Interface edits in an antibody Fv against an Rrf2 family regulator

The site on this Rrf2 family transcriptional regulator from Dictyobacter arantiisoli posed a problem of mixed chemistry. Acidic and basic side chains lay close together beside a largely nonpolar stretch of helix, so a binder had to accommodate both signs of charge while covering hydrophobic surface.

Target sequence: MPEQEDMMSIETSMGSGWFAVAVQALVVLARTEGNCSSSMIACSLKAHAVFLRRVMAQLVRSDIVEVREGRDGGYRLSRAAECITLADVYKAVHGVGALDLSPYEAHSDCTFTCRISAVMHAISNEVDEQVQITLTQHTIAQIVAKAL

Starting Fv: VH: EVQLQESGPSLVKPSQTLSLTCSVTGDSDTFGAWSWIRKFPGNKLEYMGYIRRSGKAYYHPSLKSRISITRDTSKNQYYLQLNSVTTEDTATYYCASSSLSVWGAGTTVTVSS VL: DIVLTQSPATLSVTPGDSVSLSCRASQSNNNVLHWYQQKSHESPRLLIKYVDQLESGIPSRFSGSGSGTDFTLSINSVETEDFGMYFCQQGYPNHRTFGGGTKLEIK

All structures and changes in binding were predicted by computer, and none was measured in the laboratory. Binder residues are marked HC (heavy chain) or LC (light chain) and numbered sequentially along each chain, without an antibody numbering scheme. Each mutant was built on and compared with the template, meaning the best design up to that point.

(1) Compared with the starting template, the mutant carrying HC Ser98 to Glu and LC Val32 to Asn showed a large loss of predicted affinity. HC Ser98 had hydrogen bonded to the backbone of target Ala80, and LC Val32 had rested against target Ala141 and Gln142. The mutant could not be placed reliably on the target. A new charge near the backbone or the loss of a nonpolar contact could each have been responsible.

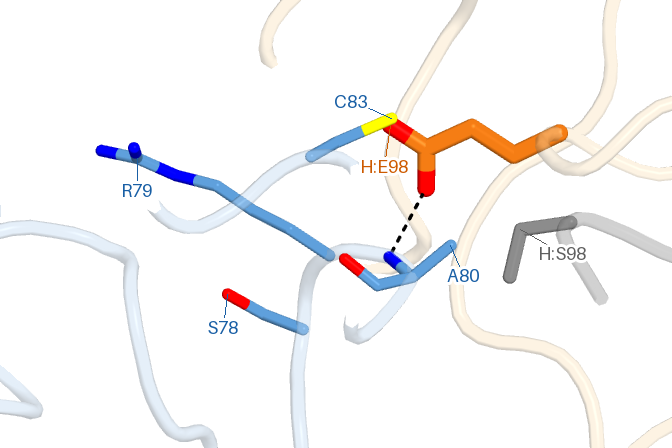
HC Ser98 to Glu near target Ser78, Arg79, Ala80 and Cys83, with the old side chain gray, the new one orange and the target blue. The close-ups each come from a single predicted structure, whose polar contacts are dashed; the discussion ignores those that don't recur across predictions.

(2) With LC Asn30 to Asp and LC Gly91 to Ala, the binder was expected to bind more tightly. LC Asn30 had simply lain against target Gln142. The aspartate kept that contact and added a hydrogen bond to the same residue and a salt bridge with target Lys146. LC Ala91 packed against target Glu82, which the glycine had only grazed. Both the charge pairing and the extra methyl group may have helped, and this mutant became the template.

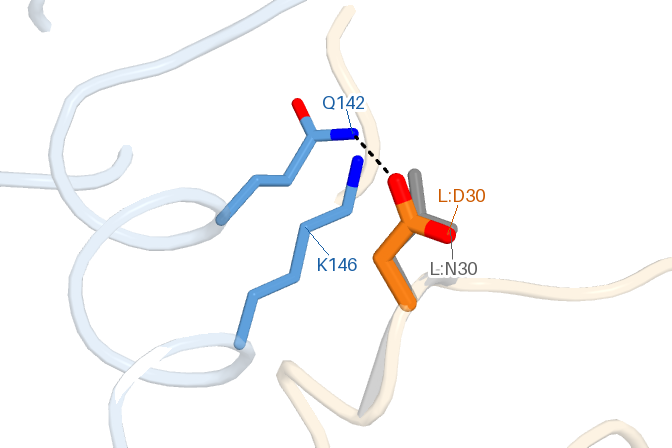
LC Asn30 to Asp with target Gln142 and Lys146.

(3) The predicted consequence of HC Phe31 to Leu and LC Tyr50 to Trp was greatly weakened binding. HC Phe31 had made only marginal contact with target Arg76, whereas LC Tyr50 had covered the nonpolar patch of target Ala141, Val144, Ala145 and Leu148. No dependable model of the complex emerged. A poor fit of the larger indole was plausible, although the two edits were not separated.

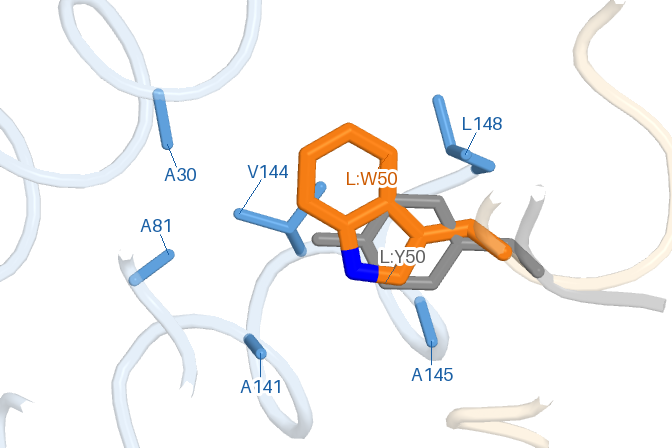
LC Tyr50 to Trp with target Ala141, Val144, Ala145 and Leu148.

(4) Relative to the template, LC Tyr50 to Val sharply weakened the modelled association with the target. The mutant's binding position was uncertain, but a short, branched valine probably could not span the four nonpolar target residues that the tyrosine had reached. Hydrophobicity alone appeared insufficient here.

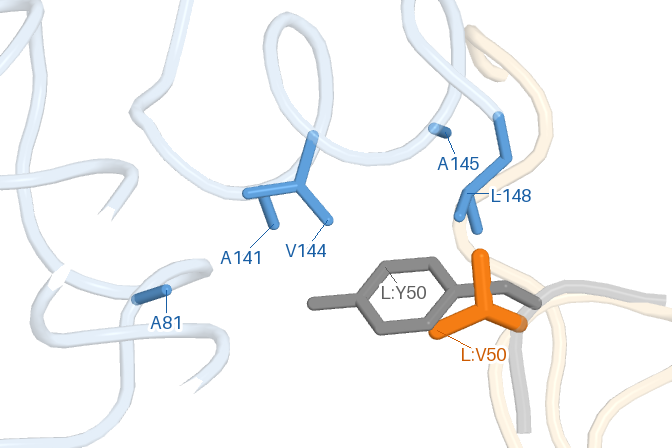
LC Tyr50 to Val, overlaid on the template's pose, with target Ala141, Val144, Ala145 and Leu148.

(5) With HC Arg52 to Tyr applied, predicted binding was greatly reduced. The arginine had formed a salt bridge with target Asp63 and a hydrogen bond to its backbone, while lying against target Arg79 despite their like charges. The mutant gave no trustworthy arrangement to inspect. A rigid aromatic ring may have been unable to fit beside these residues and still bond to the aspartate.

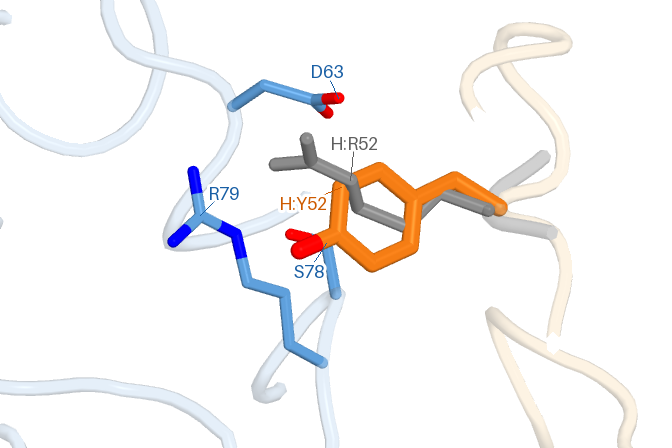
HC Arg52 to Tyr with target Asp63, Ser78 and Arg79.

(6) In the mutant combining HC Ala33 to Met and HC Arg52 to Ser, computed binding was about as strong as in the template, which was kept. HC Met33 extended the alanine's contact with target Arg79 to target Ser78. HC Ser52 hydrogen bonded to target Asp63, giving up the salt bridge but also removing a positive charge beside target Arg79. Nearby, HC Arg53 traded its salt bridge with target Glu66 for packing contacts and a hydrogen bond to the backbone of target Leu77, while HC Tyr50 and HC Ser98 lost their hydrogen bonds to the target. Gains and losses apparently balanced.

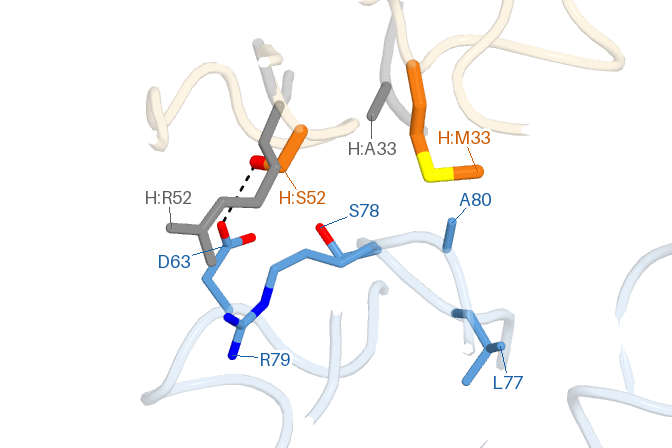
HC Arg52 to Ser and HC Ala33 to Met with target Asp63, Leu77, Ser78 and Arg79.

(7) Compared with the template, the binder carrying HC Ser99 to Met and LC Ala91 to Arg showed a steep drop in predicted affinity. HC Ser99 had just brushed target Ala80, and LC Ala91 had sat against target Glu82. The new contacts could not be established. Although arginine can pair with glutamate, target Glu82 was already engaged in the starting design by LC His34, LC Gln89 and LC Arg96, so room may have been lacking. The methionine could also have contributed.

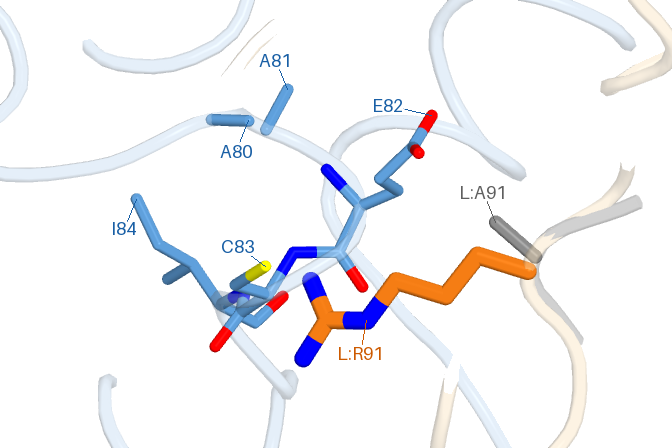
LC Ala91 to Arg, overlaid on the template's pose, with target Ala81, Glu82 and Cys83.

(8) With HC Asp29 to Tyr, the binder was expected to bind about as tightly as before. A salt bridge with target Arg68 gave way to packing against target Arg68 and Arg76, and the backbone hydrogen bond to the latter persisted. Aromatic rings often lie favorably against arginine, which may have offset the lost charge pair. The edit was not carried forward.

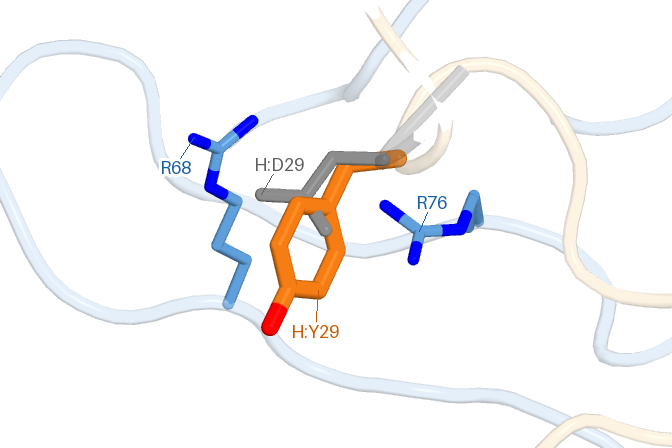
HC Asp29 to Tyr with target Arg68 and Arg76.

(9) Pairing HC Ala33 to Met with HC Tyr50 to Ile resulted in much weaker predicted binding. Both original residues had contacted target Arg79, and the tyrosine had also hydrogen bonded to it and touched target Cys83. No reliable complex was obtained. Because the methionine had been tolerated in mutant 6, loss of the tyrosine seemed the likelier cause, though that tolerance might have depended on the accompanying HC Ser52.

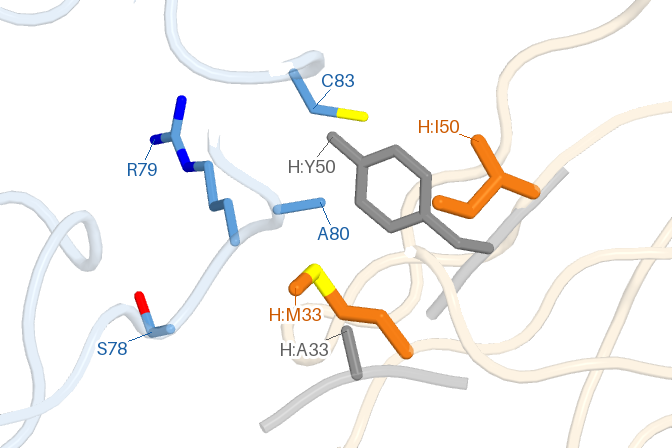
HC Ala33 to Met and HC Tyr50 to Ile with target Ser78, Arg79, Ala80 and Cys83.

(10) Relative to the template, HC Ala33 to Trp severely weakened the computed association. The alanine's methyl group had sat directly against target Arg79. The tryptophan's position could not be trusted, but its large, rigid ring system probably exceeded a space that had accepted flexible methionine in one setting.

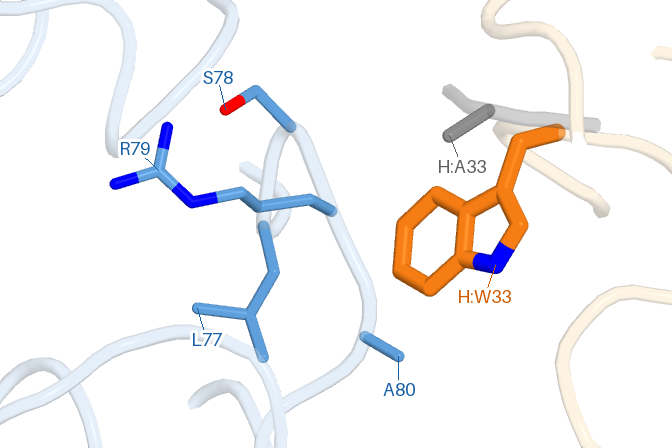
HC Ala33 to Trp with target Leu77, Ser78, Arg79 and Ala80.

(11) With HC Thr30 to Ser and HC Tyr50 to Phe applied, binding was predicted to be reduced. HC Ser30 preserved the threonine's backbone hydrogen bond to target Arg76. HC Phe50 still lay against target Arg79 and Cys83 but, lacking a hydroxyl, no longer hydrogen bonded to the arginine. That missing bond was the more evident explanation, although this mutant alone could not establish it.

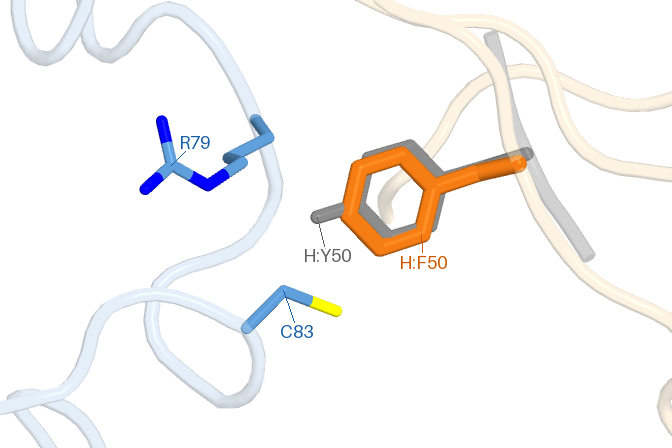
HC Tyr50 to Phe with target Arg79 and Cys83.

(12) In the HC Ser98 to Asn mutant, modelled binding was stronger than in the template. The serine had hydrogen bonded to the backbone of target Ala80, whereas the asparagine made only light contact with target Arg79, Ala80 and Cys83. These contacts did not explain the gain. The mutant became the new template.

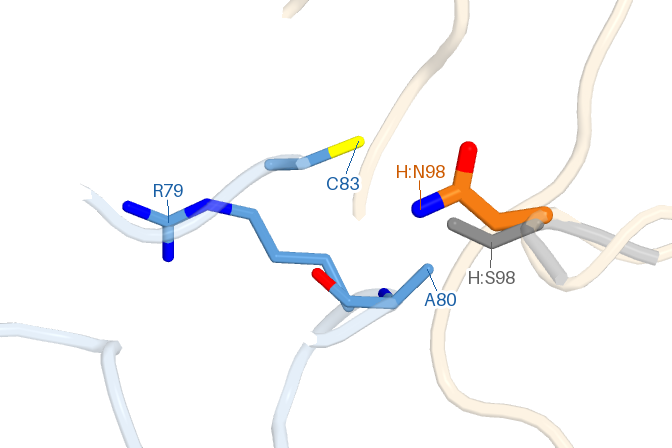
HC Ser98 to Asn with target Arg79, Ala80 and Cys83.

(13) Compared with that template, the binder carrying LC Pro93 to Leu showed a loss of predicted affinity. Both side chains packed against target Gln137, but neighboring LC Tyr92 lost its contact with target Gln142. A salt bridge also appeared elsewhere, between HC Asp27 and target Arg68. Proline restricts the backbone and may have held this LC loop in a shape suited to the target.

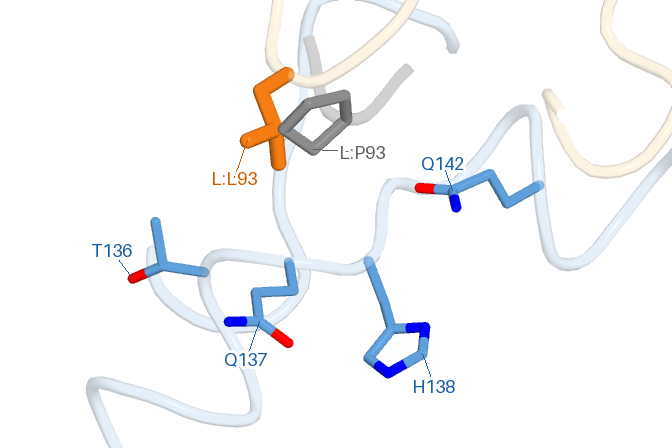
LC Pro93 to Leu with target Thr136, Gln137, His138 and Gln142.

(14) With LC Val32 to Arg, the binder was expected to bind far less tightly. The valine had fitted against target Ala141 and Gln142, and the mutant had no well-defined placement. A long, charged side chain was probably ill suited to this compact contact. The result with asparagine in mutant 1 was also consistent with a preference for a small nonpolar residue.

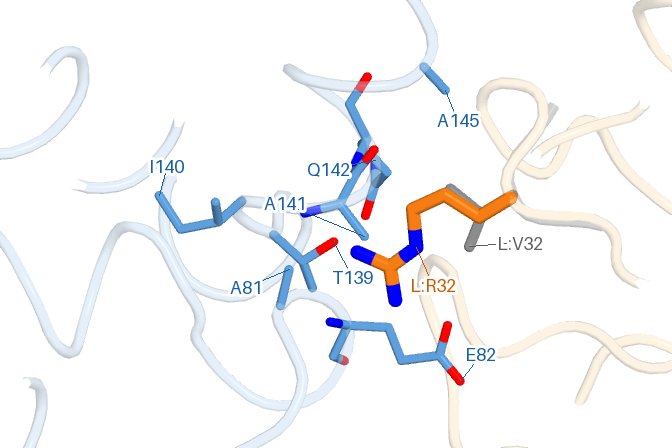
LC Val32 to Arg, overlaid on the template's pose, with target Glu82, Ala141, Gln142 and Ala145.

(15) The computed consequence of HC Tyr50 to Phe and LC Tyr50 to Met was weakened binding. HC Phe50 again kept its packing but lost the hydrogen bond to target Arg79. LC Met50 reached only target Ala145, leaving the rest of the nonpolar patch that the tyrosine had covered. LC Gln53 also lost contact with target Leu148, while LC Val32 gained contact with target Glu82. Either edit could have accounted for the decline.

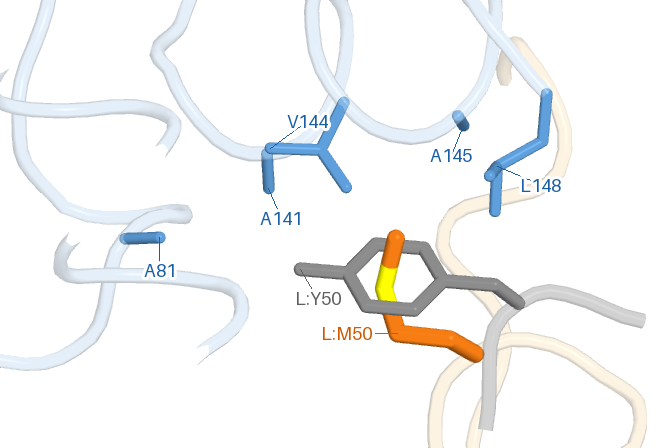
LC Tyr50 to Met with target Ala141, Val144, Ala145 and Leu148.

(16) Relative to the template, HC Arg52 to Gln strengthened the predicted association. The glutamine gave up the salt bridge with target Asp63 but hydrogen bonded to both its side chain and its backbone. It also stayed against target Arg79, where a hydrogen bond replaced the close approach of two positive charges. A neutral amide both donates and accepts hydrogen bonds, which probably suited a position between opposite charges. This mutant became the template.

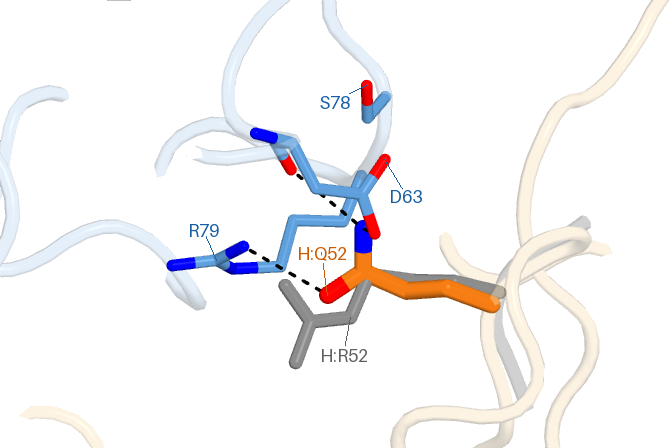
HC Arg52 to Gln with target Asp63, Ser78 and Arg79.

(17) With HC Thr30 to Ser applied, predicted binding was essentially maintained, and the template was kept. Both residues only skimmed target Arg76, so the threonine's methyl group appeared dispensable. Although obtained on a later template, this result pointed to HC Tyr50 to Phe as the source of the loss in mutant 11.

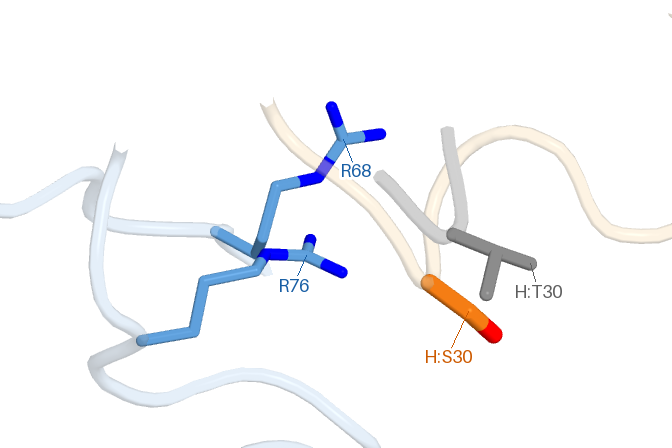
HC Thr30 to Ser with target Arg68 and Arg76.

The best design overall was mutant 16, which carried LC Asn30 to Asp, LC Gly91 to Ala, HC Ser98 to Asn and HC Arg52 to Gln. It was predicted to bind far better than the starting Fv, and its interface was modelled with confidence. In that model, HC Asn98 hydrogen bonded to the backbone of target Ala80, a contact not seen when the edit was first made.

Final Fv: VH: EVQLQESGPSLVKPSQTLSLTCSVTGDSDTFGAWSWIRKFPGNKLEYMGYIQRSGKAYYHPSLKSRISITRDTSKNQYYLQLNSVTTEDTATYYCASNSLSVWGAGTTVTVSS VL: DIVLTQSPATLSVTPGDSVSLSCRASQSNDNVLHWYQQKSHESPRLLIKYVDQLESGIPSRFSGSGSGTDFTLSINSVETEDFGMYFCQQAYPNHRTFGGGTKLEIK

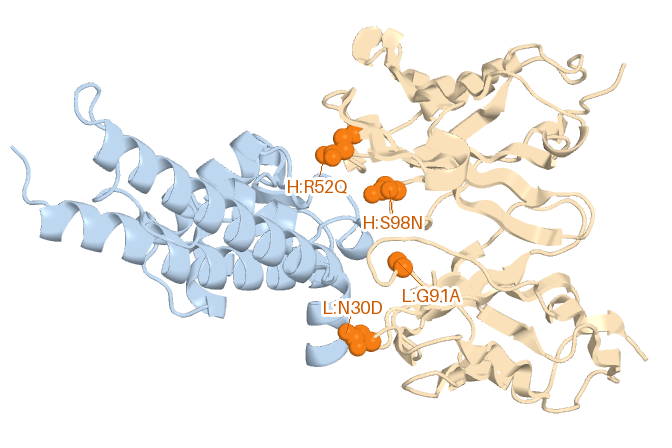
The whole final complex, with the target pale blue, the binder pale orange and the side chains that differ from the start as orange spheres.

Around target Asp63, Arg79 and Ala80, the predictions favored neutral hydrogen bonding groups: glutamine at HC 52 to bridge the opposite charges, tyrosine with its hydroxyl at HC 50, and asparagine at HC 98, with a small alanine at HC 33. On the nonpolar patch from target Ala141 to Leu148, they favored tyrosine at LC 50 and compact valine at LC 32. An aspartate at LC 30 facing target Lys146 and an alanine at LC 91 against target Glu82 were favored as a pair, and proline was preferred to leucine at LC 93. LC His34, LC Gln89 and LC Arg96 supplied polar partners for target Glu82 but were never varied, while HC 29 and HC 30 tolerated the edits tried.

The predictions argued against large aromatic rings at HC 33 and HC 52, against arginine at LC 32, and against replacing either HC Tyr50 or LC Tyr50. On the weaker evidence of paired edits, they also discouraged glutamate at HC 98 and arginine at LC 91.